Researcher: The target is a peptidase S1 domain-containing protein from Thermococcus chitonophagus: MIGKRYSAEQPIGGRVYKVGRTTGETYGSIINKCVTLVVEYRKEEQLKYGYPPVAYFYCQMEANYYAADGDSGAPVFYSYRNVAAELYGIHVGVTKTGSSIYSPIDGIEKDLRITLDITGG
The starting nanobody, numbered sequentially along its chain, is: QVQLVESGGGLVRPGGSLRLSCAASGSIDNDWEVGWYRQAPGKQRELVARILSERMLLYADSVKGRFTISRDNAKNAVYLQMNSLKPEDTAVYYCNAIRNGDGIEDYWGQGTQVTVSS

Predicted structure:
């Protein structure tokens, strides 16, 4: 990783790569930017884990790279001919139709109240 | 094959509300992702809202908090409740239903016009 790019610099149609524990390296294109994911938790989950009835995940990205269960948390990045990469975000999950959702760095940094320091190497 | 027919579009003043309906000719159950997209003149079609599963929804940032997608599987229907409408919501709204079963099944309606104008 030689740097990072925030969601404003991740264009629709742009190529993205993911290296996941389950599916390895895959790639695709960004198909939607900055969408709100709404998750409604069942009553059992609320009682068992203390989840709210509804959670909102702002400014998520949608891409068509292949991924599967077990890939959550994988880095999503742009690759410069396999010699350098810029971090775009973190893989969250897949839809029933096979598209992938990832959280861009700007969302991660806002949620953790930090700025990721990604420098050469 | 599934046929989708939208209804409920029309002319409304800013701040008003509309409820769009999408009737499916066949059974669309929870194995189907369903959604609404819109296209304004001279613009590309954009996501409005989708139901990804029984508990996961997507909303475009521009409509979050104002629009609500829902479905009624007993009626084979998908709805979009649109509140606090703005002139920039003016577009043709399309219903979509998609399933990855034995191959991808991806169906679109012909669209319904929504016009928000004073």

Modeller: Every structure and effect here is computed, not measured.

Researcher: Is binding gained or reduced with tyrosine in place of the binder's Arg55?

Modeller: Reduced, in the prediction. This CDR2 arginine pairs backbones with target Glu40, rests against it and forms a salt bridge with Glu45, though it also lies near the like-charged Arg42. Tyrosine yields no reliable complex, perhaps because a rigid, neutral ring suits these glutamates less well.

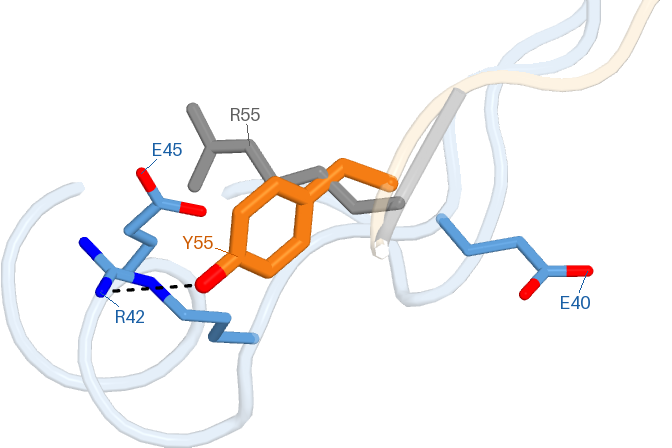
Tyrosine replacing Arg55 near target Glu40, Arg42 and Glu45, with the old side chain gray, the new orange and the target's residues blue. Only one of the repeated predictions is pictured each time, with dashes for its possible hydrogen bonds; the text goes by what most predictions agree on, which may be fewer bonds.

Researcher: With tyrosine for Glu33, lysine for Ser53 and asparagine for Arg55, does the nanobody bind more or less avidly?

Modeller: Much less avidly, the prediction suggests. Glu33, in CDR1, hydrogen-bonds to target Thr95 and the backbone of Lys96 and Thr97, while Ser53 only grazes Lys96. Losing those bonds or adding positive charge beside Lys96 could hurt, but the mutations cannot be separated.

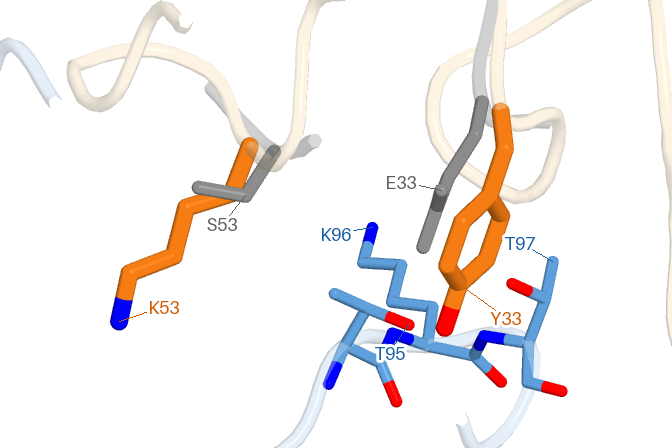
Tyr33 and Lys53 overlaid on the earlier pose, by target Thr95, Lys96 and Thr97.

Researcher: How does serine in place of Asn100 look for binding?

Modeller: Unremarkable, with predicted binding about the same. Either side chain at this CDR3 position only brushes target Lys96 and Thr97. The starting design remains the current lead.

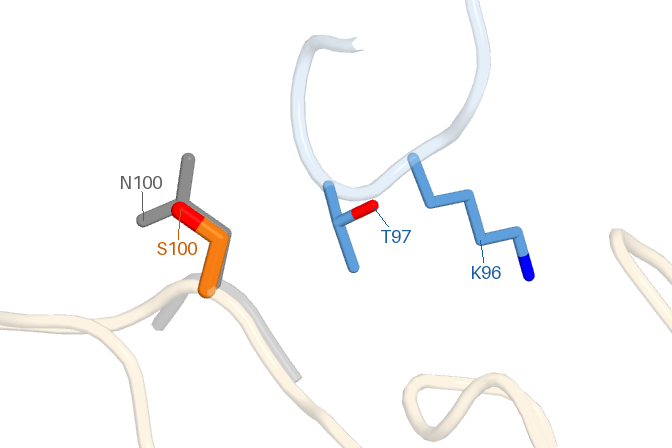
Serine replacing Asn100 near target Lys96 and Thr97.

Researcher: Do serine for Asn30, alanine for Asp31 and tryptophan for Leu58 together hurt or help?

Modeller: They hurt predicted binding badly. In CDR1, Asn30 makes a backbone hydrogen bond to target Lys96, which Asp31 hardly reaches. Leu58, in CDR2, lies against target Val35 and Leu37. Tryptophan may be too bulky for that hydrophobic patch, though its share is unknown.

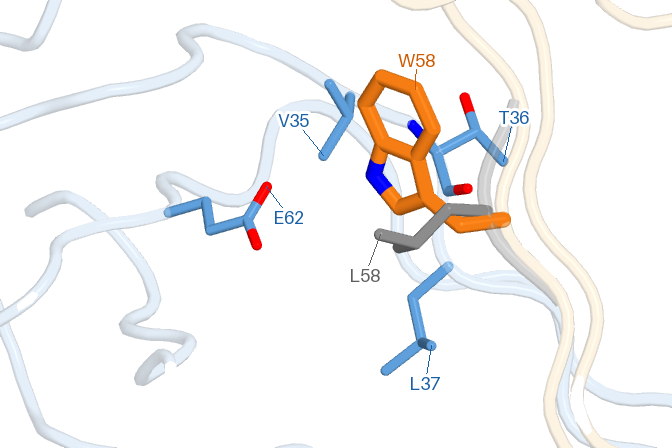
Trp58 overlaid on the earlier pose, by target Val35, Thr36, Leu37 and Glu62.

Researcher: Can I order glutamate in place of Leu52 without worrying about losing binding?

Modeller: No, binding is expected to drop sharply. This CDR2 leucine sits against target Thr95, and the candidate finds no convincing placement. Glutamate might be unwelcome where the binder's Glu33 already brings negative charge to the same threonine.

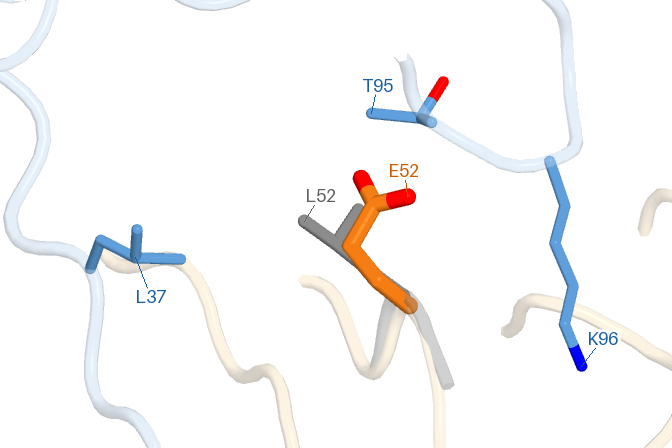
Glutamate replacing Leu52 near target Leu37, Thr95 and Lys96.

Researcher: Which binds more tightly, the current lead or a candidate with serine for Arg55, glycine for Leu58 and valine for Ile98?

Modeller: The current lead, by a wide predicted margin. All three side chains shrink, giving up material that touches the target: Arg55 at Glu40, Leu58 at Val35 and Leu37, and CDR3's Ile98 at Thr97. Any of these losses could matter.

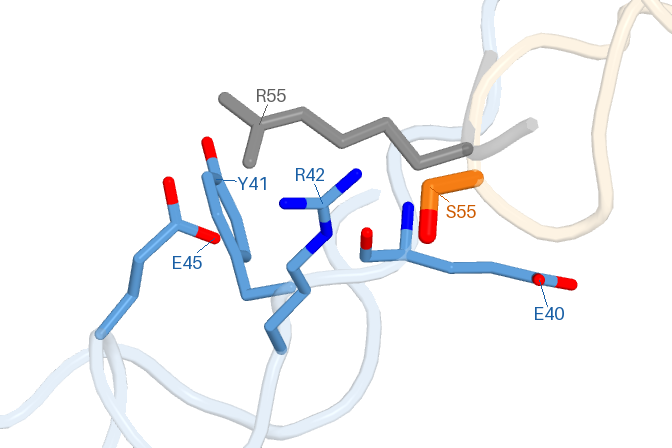
Ser55 overlaid on the earlier pose, by target Glu40, Tyr41, Arg42 and Glu45.

Researcher: Is binding gained or reduced with glycine in place of Ser53?

Modeller: Greatly reduced, as modelled. The serine makes only glancing contact with target Lys96, so the contacts don't explain this.

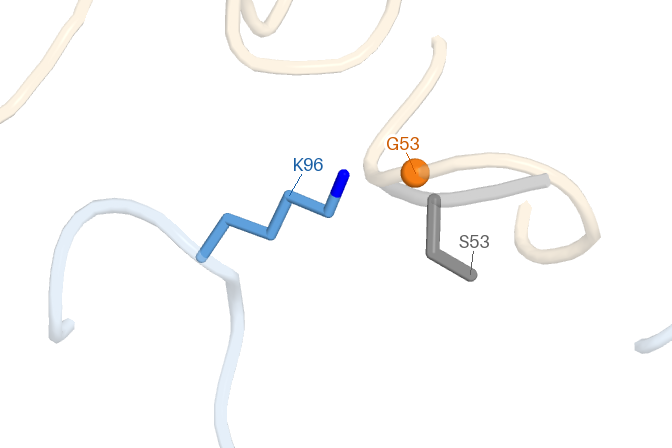
Glycine replacing Ser53 near target Lys96.

Researcher: With asparagine in place of Arg50, does it bind more or less avidly?

Modeller: Far less avidly, by prediction. This CDR2 arginine scarcely meets target Thr97, yet no dependable complex emerges without it. Its length or charge may matter in a way the contacts don't show.

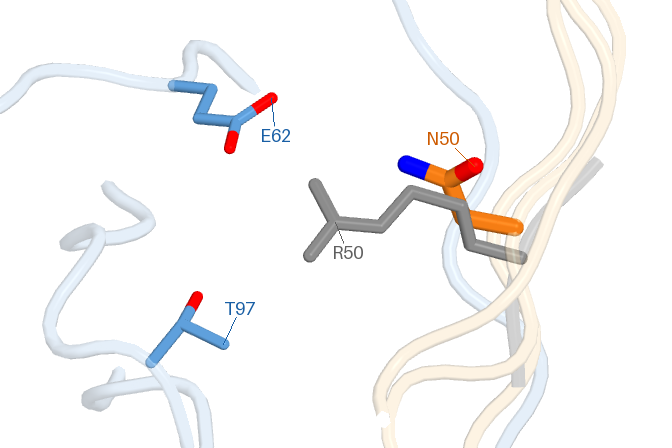
Asparagine replacing Arg50 near target Glu62 and Thr97.

Researcher: How do lysine for Glu33, glutamate for Leu52 and glutamine for Met56 look together?

Modeller: Promising: predicted binding improves, and this becomes the current lead. Lys33 touches target Thr97 and hydrogen-bonds to Ser99, replacing the old glutamate's bonds. Glu52 keeps the contact with Thr95 and hydrogen-bonds to Thr95, Thr97 and Ser99, whose hydroxyls suit a carboxylate. Where Met56 met Val39, Gln56 meets Thr95 and bonds to the Lys96 backbone.

Binder Ser53 also settles against Lys96, while the Asn30 bond, the Ile98 contact and Arg55's salt bridge disappear. Glu52 fares badly alone, so Lys33 may be balancing its charge, although Gln56 could also contribute.

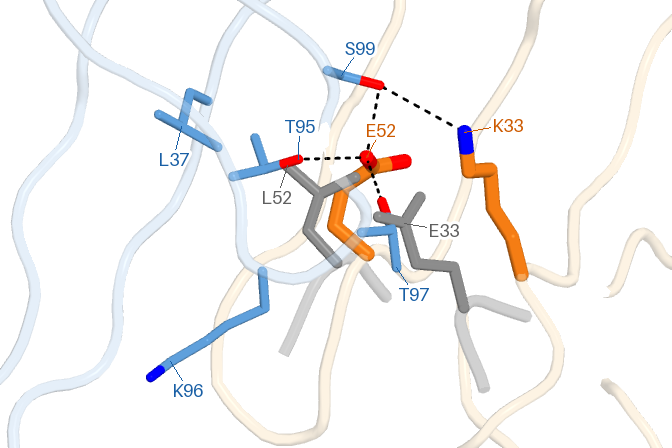
Glu52 and Lys33 near target Leu37, Thr95, Lys96, Thr97 and Ser99.

Researcher: Do valine for Arg55 and histidine for Gln56 hurt or help?

Modeller: They hurt, heavily, in the model. Arg55 lies along target Glu40 and Arg42, and Gln56 reaches the Lys96 backbone. A short branched side chain and a ring may both lack the necessary flexible reach, but neither is tested alone.

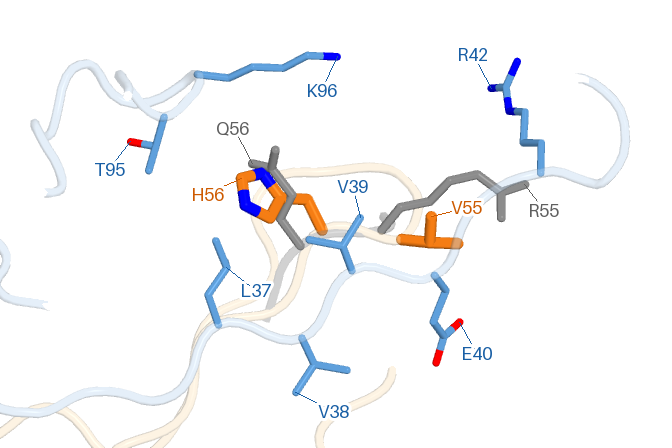
Val55 and His56 near target Leu37 to Glu40, Arg42, Thr95 and Lys96.

Researcher: Can I safely order phenylalanine for Leu57, aspartate for Leu58 and phenylalanine for Tyr59?

Modeller: No, the predicted loss of binding is large. Binder Leu57 and Tyr59 pair backbones with target Val38 and Thr36, like neighbouring strands in a sheet. Between them, aspartate would put a charge against hydrophobic Val35 and Leu37, a plausible but unproven cause.

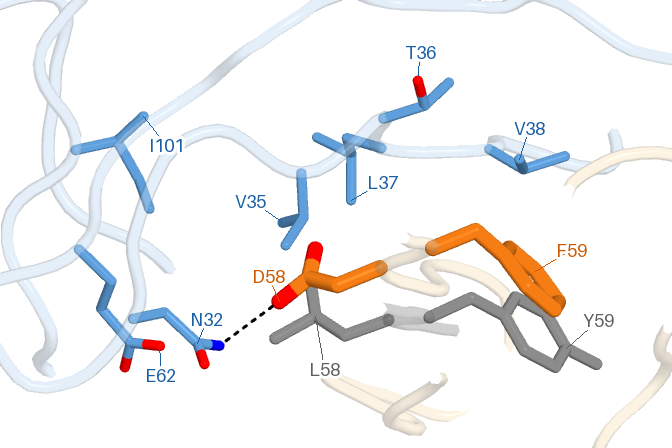
Asp58 and Phe59 near target Asn32, Val35 to Val38, Glu62 and Ile101.

Researcher: Which binds more tightly, the current lead or a candidate with phenylalanine for Glu52, aspartate for Ser53 and tryptophan for Tyr59?

Modeller: The current lead is predicted to, by far. Phenylalanine cannot make Glu52's side-chain hydrogen bonds to target Thr95, Thr97 and Ser99. The other mutations alter residues resting on Lys96 and Val38, so the blame may be shared.

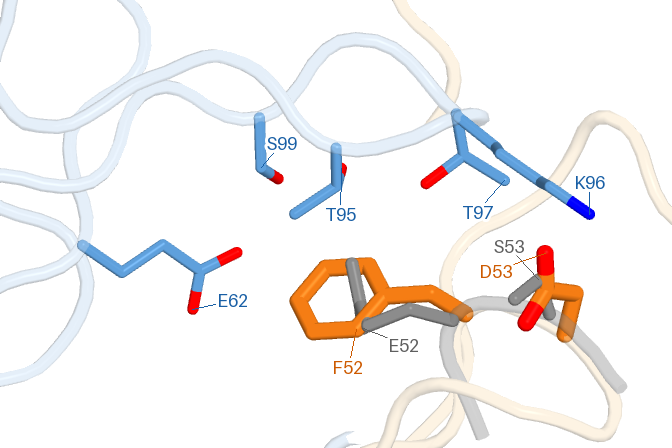
Phe52 and Asp53 near target Glu62, Thr95, Lys96, Thr97 and Ser99.

Researcher: On the current lead, is binding gained or reduced with glycine in place of Ser53?

Modeller: Gained, the prediction says, and the glycine is carried forward. Position 53 gives up its firm contact with target Lys96, but binder Lys33 gains hydrogen bonds to Thr97, and Glu52 pairs backbones with that threonine. Glycine may let the loops fit more closely once those partners are present, which would explain why the same mutation harms the starting design.

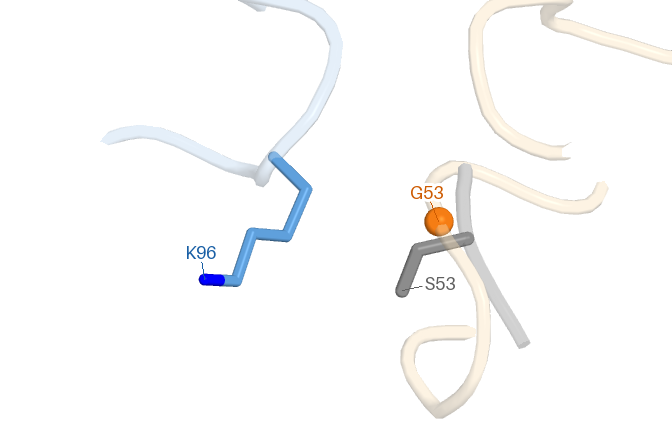
Glycine replacing Ser53 beside target Lys96.

Researcher: With tyrosine for Leu57 and serine for Asn100, does it bind more or less avidly?

Modeller: More avidly, as computed, making this the current lead. Tyr57 keeps the backbone bond to target Val38, adds packing against Val38 and Glu40, and hydrogen-bonds to Glu40. Binder Glu52 also no longer lies close to the like-charged target Glu62. Ser100 has no lasting target contact and is neutral in the starting design, so tyrosine is the likelier contributor.

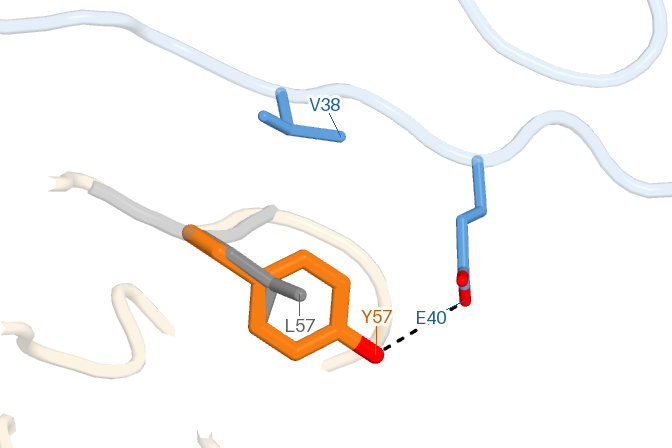
Tyrosine replacing Leu57 near target Val38 and Glu40.

Researcher: How does glycine in place of Lys33 look?

Modeller: Poor; predicted binding deteriorates, so lysine stays. Its hydrogen bonds to target Thr97 and Ser99 vanish, as do binder Arg50's salt bridge with Glu62 and Glu52's bond to Thr95. Glu52 rearranges against Thr97 and binder Asp31 gains a salt bridge with Lys96, apparently without making up the loss. The lysine seems to organise its neighbours as well as touch the target.

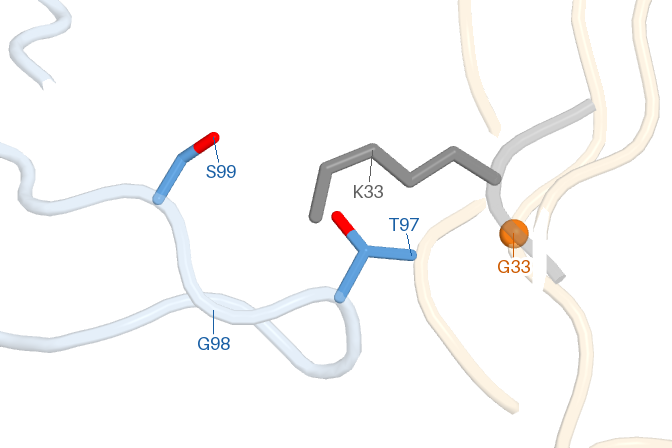
Glycine replacing Lys33 near target Thr97, Gly98 and Ser99.

Researcher: Do leucine for Asp31, methionine for Arg50 and asparagine for Tyr57 hurt or help?

Modeller: They hurt modelled binding severely. Asp31 only skims target Thr97, but methionine cannot keep Arg50's salt bridge with Glu62, and asparagine lacks the ring that covers Val38 and Glu40. Either loss could be responsible.

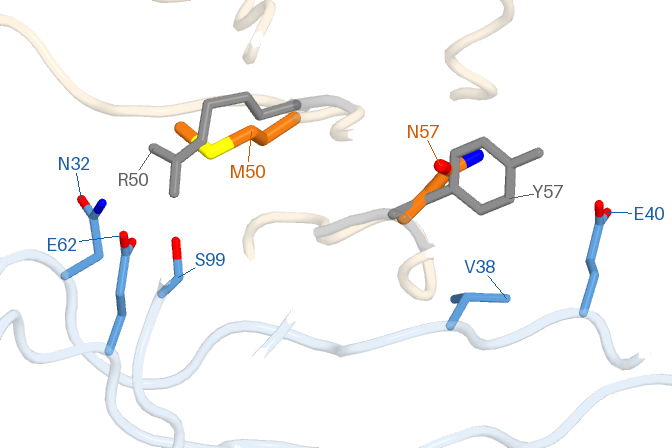
Asn57 and Met50 overlaid on the earlier pose, by target Asn32, Val38, Glu40, Glu62 and Ser99.

Researcher: Which design comes out best overall?

Modeller: The one carrying Lys33, Glu52, Gly53, Gln56, Tyr57 and Ser100. It has a confidently modelled interface and is predicted to bind far better than the start: QVQLVESGGGLVRPGGSLRLSCAASGSIDNDWKVGWYRQAPGKQRELVARIEGERQYLYADSVKGRFTISRDNAKNAVYLQMNSLKPEDTAVYYCNAIRSGDGIEDYWGQGTQVTVSS

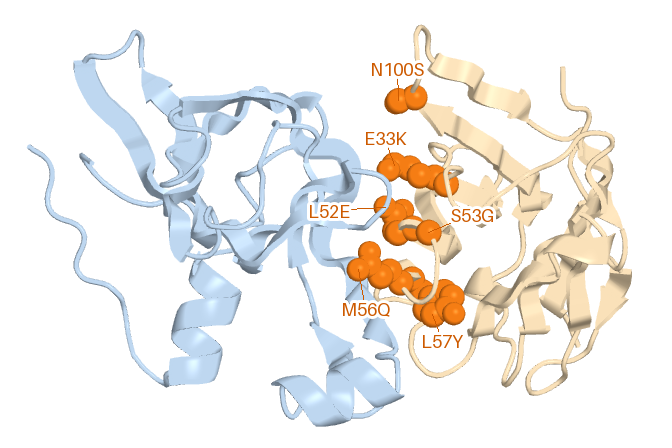
The whole final complex, target pale blue and binder pale orange, with side chains that differ from the start as orange spheres.

Researcher: What does this target want from a binder?

Modeller: The predictions favor a CDR2 that pairs its backbone with target Thr36, Val38 and Glu40 through binder positions 59, 57 and 55. Along that strand they favor arginine at 55, tyrosines at 57 and 59, and a medium hydrophobic side chain such as Leu58 against target Leu37.

At the target's Thr95 to Ser99 stretch, they favor hydrogen-bonding partners: binder Lys33 and Glu52 together, with Gln56 alongside and glycine at 53 once those are in place. Binder Arg50 and Glu54 supply opposite charges to target Glu62 and Arg42, while position 100 appears to matter little.

They argue against introducing Glu52 or Gly53 alone into the starting design, stripping the side chain from Lys33, or replacing Arg50 or Arg55. Bulky, tiny or charged replacements for Leu58 also look risky, though those appear only alongside other mutations.